The HTH LytTR-type domain-containing protein from Enterococcus faecium presents a binder with a mixed chemical problem. Methionines, a proline, a valine and a leucine lie alongside glutamates and exposed backbone, so a small helical protein must cover greasy surface while accommodating polar groups. Every structure and binding effect described here comes from prediction rather than experiment.

Target sequence: MKEKENEPVQQANKKKWTSVRYGNSDHYIHYDEILYLMSMPGYKNKIGLVLKDEEALVNGTIKKYKKTLEYEYLCKDLKAYIINTENVASISRVNEVVTFTNGEQLEMGKRSIDKLKKFIQEKIGNESF

Starting binder, the first lead: MSKEYTVNELLEMMETIRQMRAAIEKLGEALDRSEGKGDDAKDARRLFRNSKKLLKRILSKIKKQQ

Modelled complex:
């Protein structure tokens, strides 16, 4: 069990899960459980993690998680959020809200919505119909 | 993932979350009162509201487990 080796960066892997630390424990979660992560203003070493059925405050920063979470469907082009686009059900630019597949809603301004929609459309275009 | 916490750990988590929620609420109110209408200011206000909502949900769930 080695912690590394060289460069496995691309494991193309089909990594289906990752780990996050909170509550003095490591928690292993599947990427498809993640709806989003977001910054928590005022506290730089804690961020919000929202899953389909659970939420938590986890240690770390959005910037750090953008580097450590390696999943192609995560939109990382937003300053304060990481969104798992697999779980986005709809986006309303007029109402400035993103709705996830479990009904959860997240307010998001038009600039960020435009970035998120662009990311999603590029994924749809790459996956041919 | 259920995680077992001692009573002291739960109380400390609840107090921390309560303090974070109060701080976020105060900052968000001040931002709403003072501020500009630019996109950056609006984005900051949305983040404060989203954060407050998340903290309320976490705290509420922890209290139900008491």
């Amino acid at each position: 069990m080695k912690e590394k080796e060289n460069e496995p960066v691309q494991q193309a892997n089909k990594k289906k899960w990752t780990s996050v630390r909170y509550g003095n424990s490591d928690h292993y979660i599947h990427y498809d459980e993640i709806l989003y992560l977001m910054s928590m203003p005022g506290y730089k070493n804690k961020i919000g993690l929202v899953l389909k059925d659970e939420e938590a405050l986890v240690n770390g920063t959005i910037k750090k998680y953008k580097k450590t979470l390696e999943y192609e469907y995560l939109c990382k082009d937003l300053k304060a959020y990481i969104i798992n686009t697999e779980n986005v059900a709809s986006i309303s630019r007029v109402n400035e809200v993103v709705t996830f597949t479990n009904g959860e809603q997240l307010e998001m301004g038009k600039r960020s919505i435009d970035k998120l929609k662009k990311f999603i459309q590029e994924k749809i275009g790459n996956e041919s119909f | 993932m259920s995680k077992e916490y001692t009573v002291n750990e739960l109380l400390e988590m609840m107090e921390t979350i309560r303090q974070m929620r109060a701080a976020i609420e105060k900052l968000g109110e001040a931002l709403d009162r003072s501020e500009g209408k630019g996109d950056d200011a609006k984005d900051a206000r949305r983040l404060f509201r989203n954060s407050k909502k998340l903290l309320k949900r976490i705290l509420s769930k922890i209290k139900k487990q008491q």

## Position 37

Q: What does asparagine in place of Lys37, in a binder loop, do?

A: Predicted binding is essentially unchanged. Neither side chain touches the target consistently, so the lost charge probably has no partner to miss.

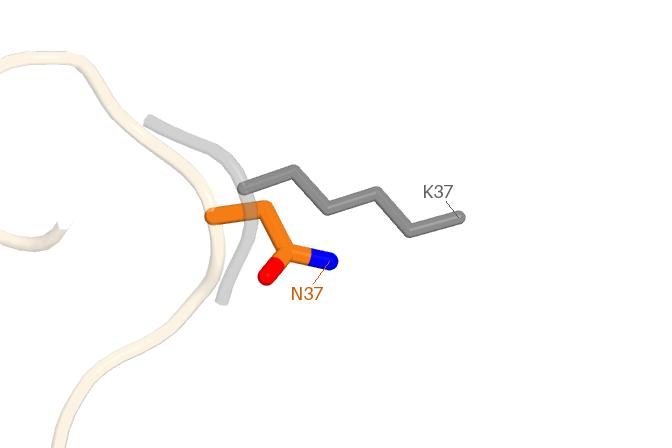
Asparagine replaces Lys37, with the old side chain gray and the new one orange; target residues, blue in close-ups, are too distant to appear. Dashes in these pictures mark polar contacts in a single prediction; the text follows the consensus of the predictions, so the two can differ.

## Position 20

Q: How does phenylalanine in place of Met20, in the binder's first helix, fare?

A: It is a predicted tie. Both residues lie against the target's Met40 and Tyr43, but the ring trades Leu57 for Pro41 and Gly42, perhaps an even exchange. Met20 stays.

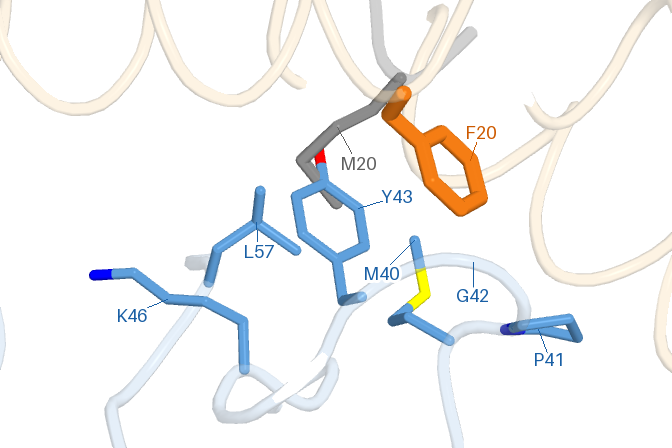
Phenylalanine replaces Met20, beside target Met40, Pro41, Gly42 and Tyr43.

## Position 54

Q: What about isoleucine in place of Leu54, in the binder's second helix?

A: No predicted gain or loss emerges. Isoleucine keeps the target's Met38 and Val50 while giving up Gly48 and Glu55, suggesting some freedom of shape here. Leu54 remains.

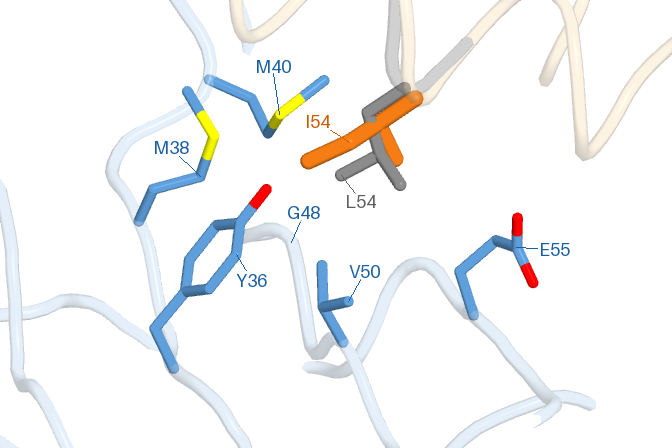
Isoleucine replaces Leu54, near target Met38, Gly48, Val50 and Glu55.

## Position 58

Q: What follows from tyrosine in place of Ile58, further along that helix?

A: The prediction hardly moves, and the edit is dropped. Despite its size, tyrosine covers the same target strand residues as isoleucine: Glu55, Ala56 and Leu57.

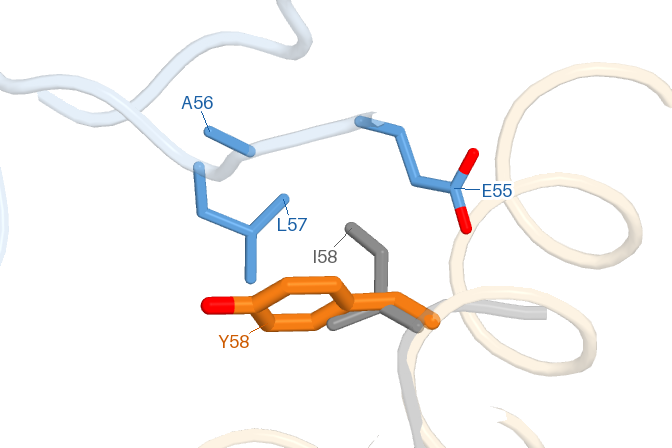
Tyrosine replaces Ile58, beside target Glu55, Ala56 and Leu57.

## Position 24

Q: And tyrosine in place of Ile24, in the first helix?

A: Predicted binding stays level, so Ile24 is retained. Isoleucine rests on the target's Pro41, whereas tyrosine finds no lasting partner. New contacts elsewhere, including a salt bridge from binder Lys53 to target Glu107, may compensate.

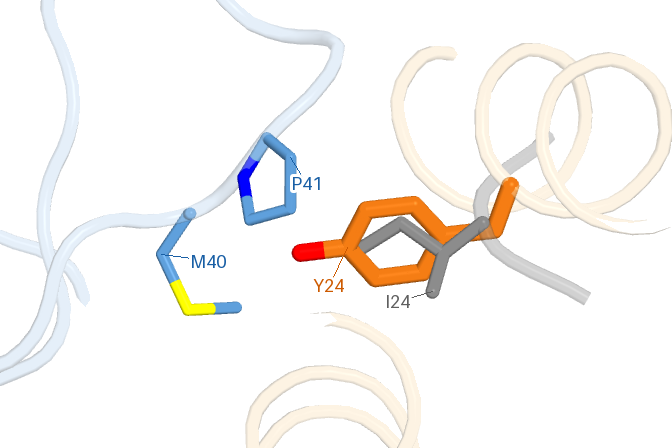
Tyrosine replaces Ile24, near target Met40 and Pro41.

## Position 58 again

Q: How does leucine in place of Ile58 compare?

A: It brings a predicted gain and becomes the current lead. Leucine meets the same target residues, Glu55, Ala56 and Leu57, while binder Thr16 and Asn50 add packing against target Tyr43 and Glu107. Leucine generally suits helices better than isoleucine does and may seat this one more comfortably.

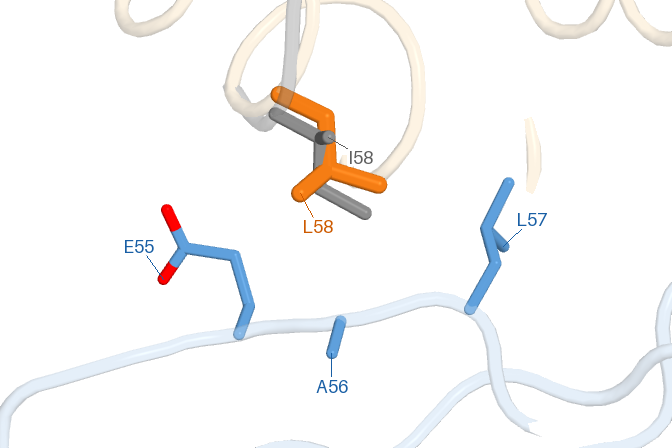
Leucine replaces Ile58, beside target Glu55, Ala56 and Leu57.

## Position 40

Q: What happens with glutamate in place of Asp40, early in the second helix?

A: The design is predicted to match the current lead, which stands. Aspartate's salt bridge to the target's Arg111 disappears with the longer side chain, so that pairing seems dispensable.

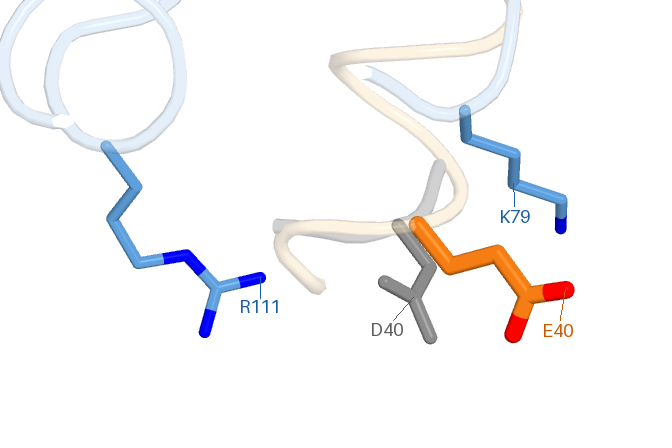
Glutamate replaces Asp40, near target Lys79 and Arg111.

## Position 51

Q: What comes of glutamate in place of Ser51, midway along the second helix?

A: A large predicted loss rules it out. Serine fits against the target's Met40 and Pro41; glutamate keeps only Met40. In the binder's first helix, Gln19, Met20 and Ile24 also lose contacts. A bigger, charged side chain probably crowds this nonpolar spot and disturbs both helices.

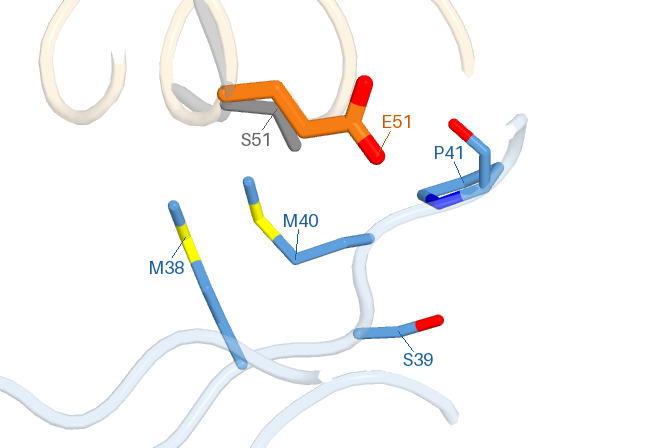
Glutamate replaces Ser51, beside target Met38, Ser39, Met40 and Pro41.

## Position 54 again

Q: How does the design do with lysine in place of Leu54?

A: It shows a predicted loss and is discarded. Lysine forms salt bridges with the target's Glu55 and Glu104 and a hydrogen bond to Tyr36, but abandons leucine's packing on Met38, Met40 and Gly48. The polar bonds apparently cannot repay the lost hydrophobic cover.

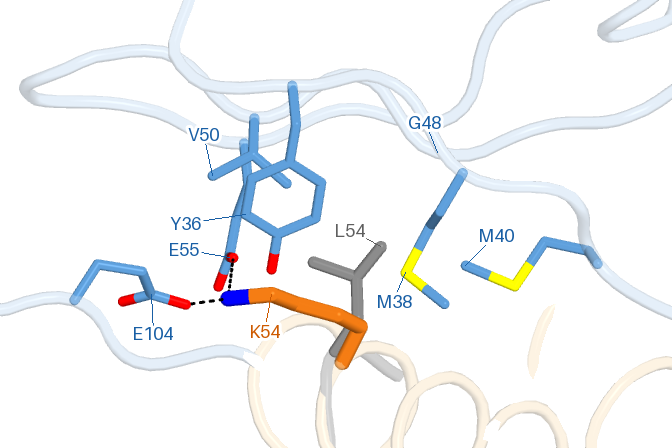
Lysine replaces Leu54, among target Tyr36, Met38, Met40, Glu55 and Glu104.

## Position 47

Q: What is the effect of histidine in place of Leu47, in the second helix?

A: A predicted gain makes this the current lead, with Leu58 carried along. Histidine loses the target's Tyr81 but preserves packing on Met38, Ser39, Pro41 and Ala80, and adds hydrogen bonds to both the backbone and side chain of Ser39. Its ring likely helps by packing and satisfying polar groups at once.

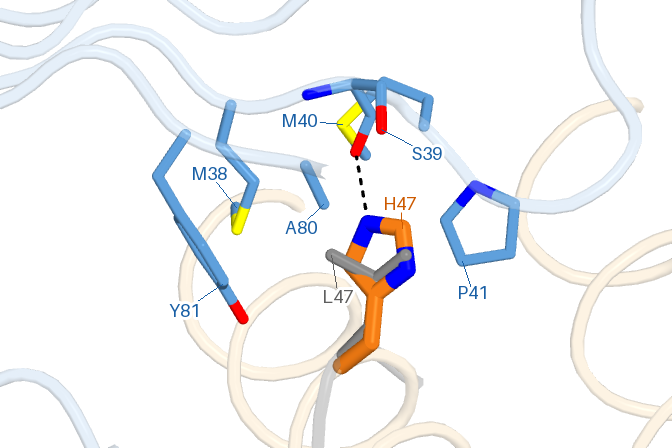
Histidine replaces Leu47, among target Met38, Ser39, Pro41, Ala80 and Tyr81.

## Charge at position 58

Q: What does arginine in place of Leu58 do?

A: The predicted loss is large, so leucine stays. Arginine touches the target's Glu55 without forming a salt bridge and lets go of Leu57. The binder's first helix also sheds contacts with target Gly42 and Tyr43. Charge seems a poor substitute for nonpolar packing here.

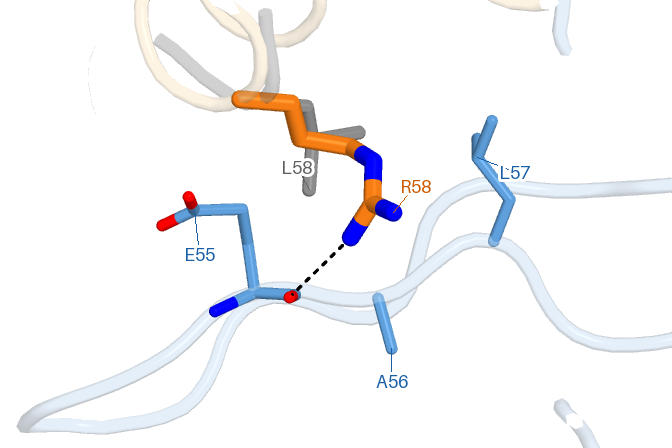
Arginine replaces Leu58, beside target Glu55, Ala56 and Leu57.

## A ring at position 54

Q: How about phenylalanine in place of Leu54?

A: It draws level in the prediction and is not adopted. The ring keeps the target's Met38, Val50 and Glu55 and adds Met40, Gly48 and Leu57, while binder Leu55 loses its hold on target Leu57. Hydrophobic character appears to matter more here than size.

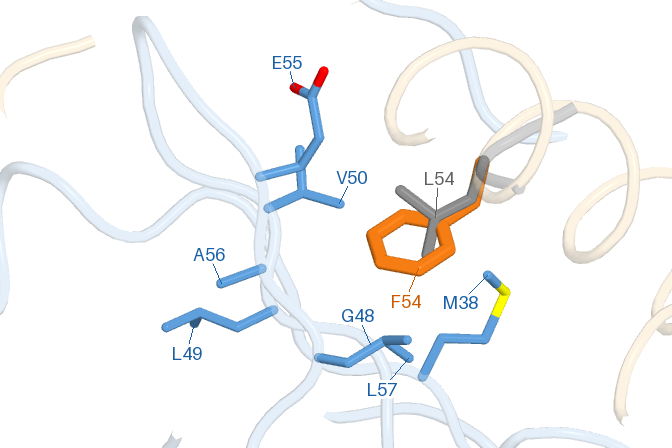
Phenylalanine replaces Leu54, among target Met38, Gly48, Val50, Glu55 and Leu57.

## A ring at position 58

Q: What results from tyrosine in place of Leu58?

A: This is a predicted loss, and the current lead holds. Tyrosine adds the target's Ala56 to Glu55 and Leu57, so the contacts offer no explanation. The result does fit the earlier pattern, in which tyrosine only matched isoleucine and leucine surpassed it.

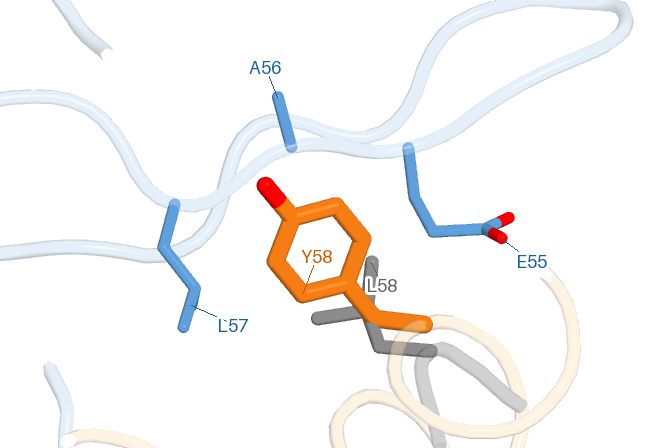
Tyrosine replaces Leu58, beside target Glu55, Ala56 and Leu57.

## Position 4

Q: What changes with threonine in place of Glu4, in the binder's opening loop?

A: Very little, by prediction, and Glu4 stays. Neither residue engages the target steadily, which probably explains the indifference.

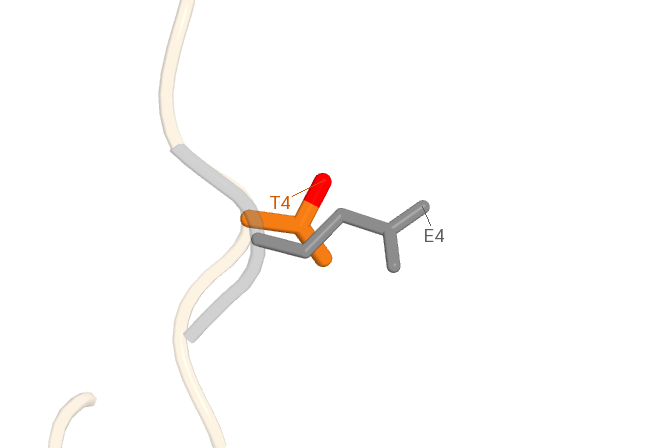
Threonine replaces Glu4, with no target residue near enough to draw.

## Position 48

Q: How does tyrosine in place of Phe48, in the second helix, turn out?

A: It incurs a large predicted loss and is set aside. Phenylalanine leans on the target's Pro41, which tyrosine only grazes. The added hydroxyl may be awkward in nonpolar surroundings, though the contacts alone do not account for so steep a drop.

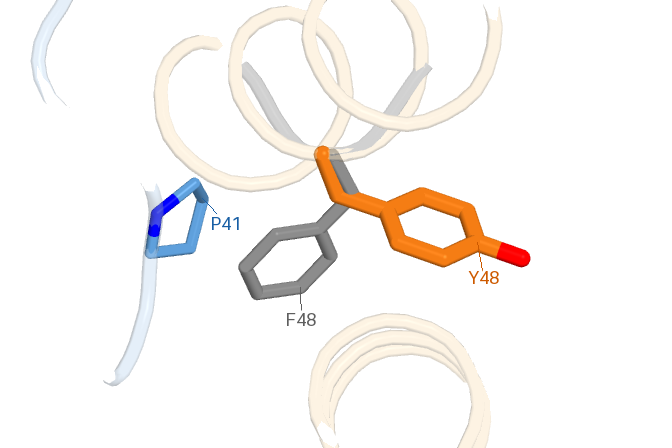
Tyrosine replaces Phe48, beside target Pro41.

## Position 43

Q: What about glutamate in place of Asp43, also in the second helix?

A: Predicted binding is about the same, leaving the current lead intact. Aspartate just brushes the target's Gly109, while glutamate reaches its backbone with a hydrogen bond. Such a bond may merely replace one with water.

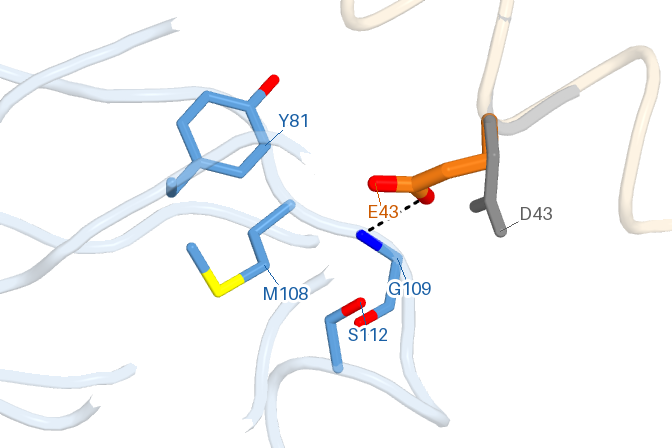
Glutamate replaces Asp43, near target Tyr81, Met108, Gly109 and Ser112.

## What the target wants

The best design overall carries leucine in place of Ile58 and histidine in place of Leu47. It shows a large predicted gain over the start, with a confidently modelled interface.

Final sequence: MSKEYTVNELLEMMETIRQMRAAIEKLGEALDRSEGKGDDAKDARRHFRNSKKLLKRLLSKIKKQQ

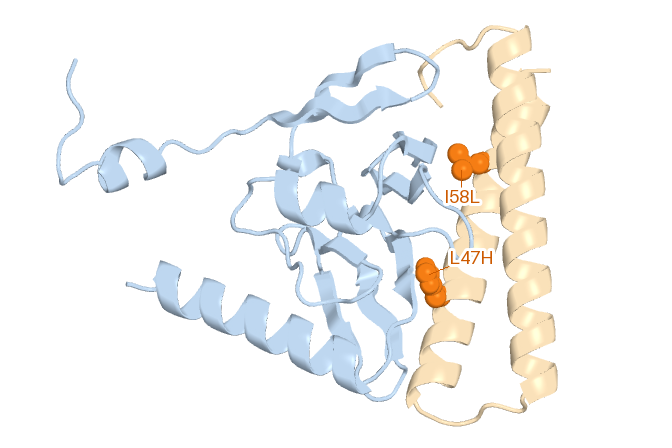
The final complex, with the target pale blue, the binder pale orange and the changed side chains as orange spheres.

The predictions favor a second helix that lays nonpolar side chains across the target's Met38, Met40, Pro41, Val50 and Leu57. On the binder, that means leucine at 58, a hydrophobic residue at 54 (leucine, isoleucine or phenylalanine), phenylalanine at 48 and a small serine at 51. Histidine at 47 supplies both packing and hydrogen bonds to target Ser39. From the first helix, Met20 and Ile24 add cover but tolerate the aromatic replacements tried.

Around this core, the binder's Arg46, Arg49, Arg57 and Lys61 pair with target glutamates, and its Asn50 hydrogen-bonds to target Tyr81 and the Glu107 backbone, although no edit tests these five positions.

The predictions disfavor charge at binder positions 51, 54 and 58, even where salt bridges form, and tyrosine in place of Phe48 or Leu58. Extra contacts alone do not ensure a predicted gain.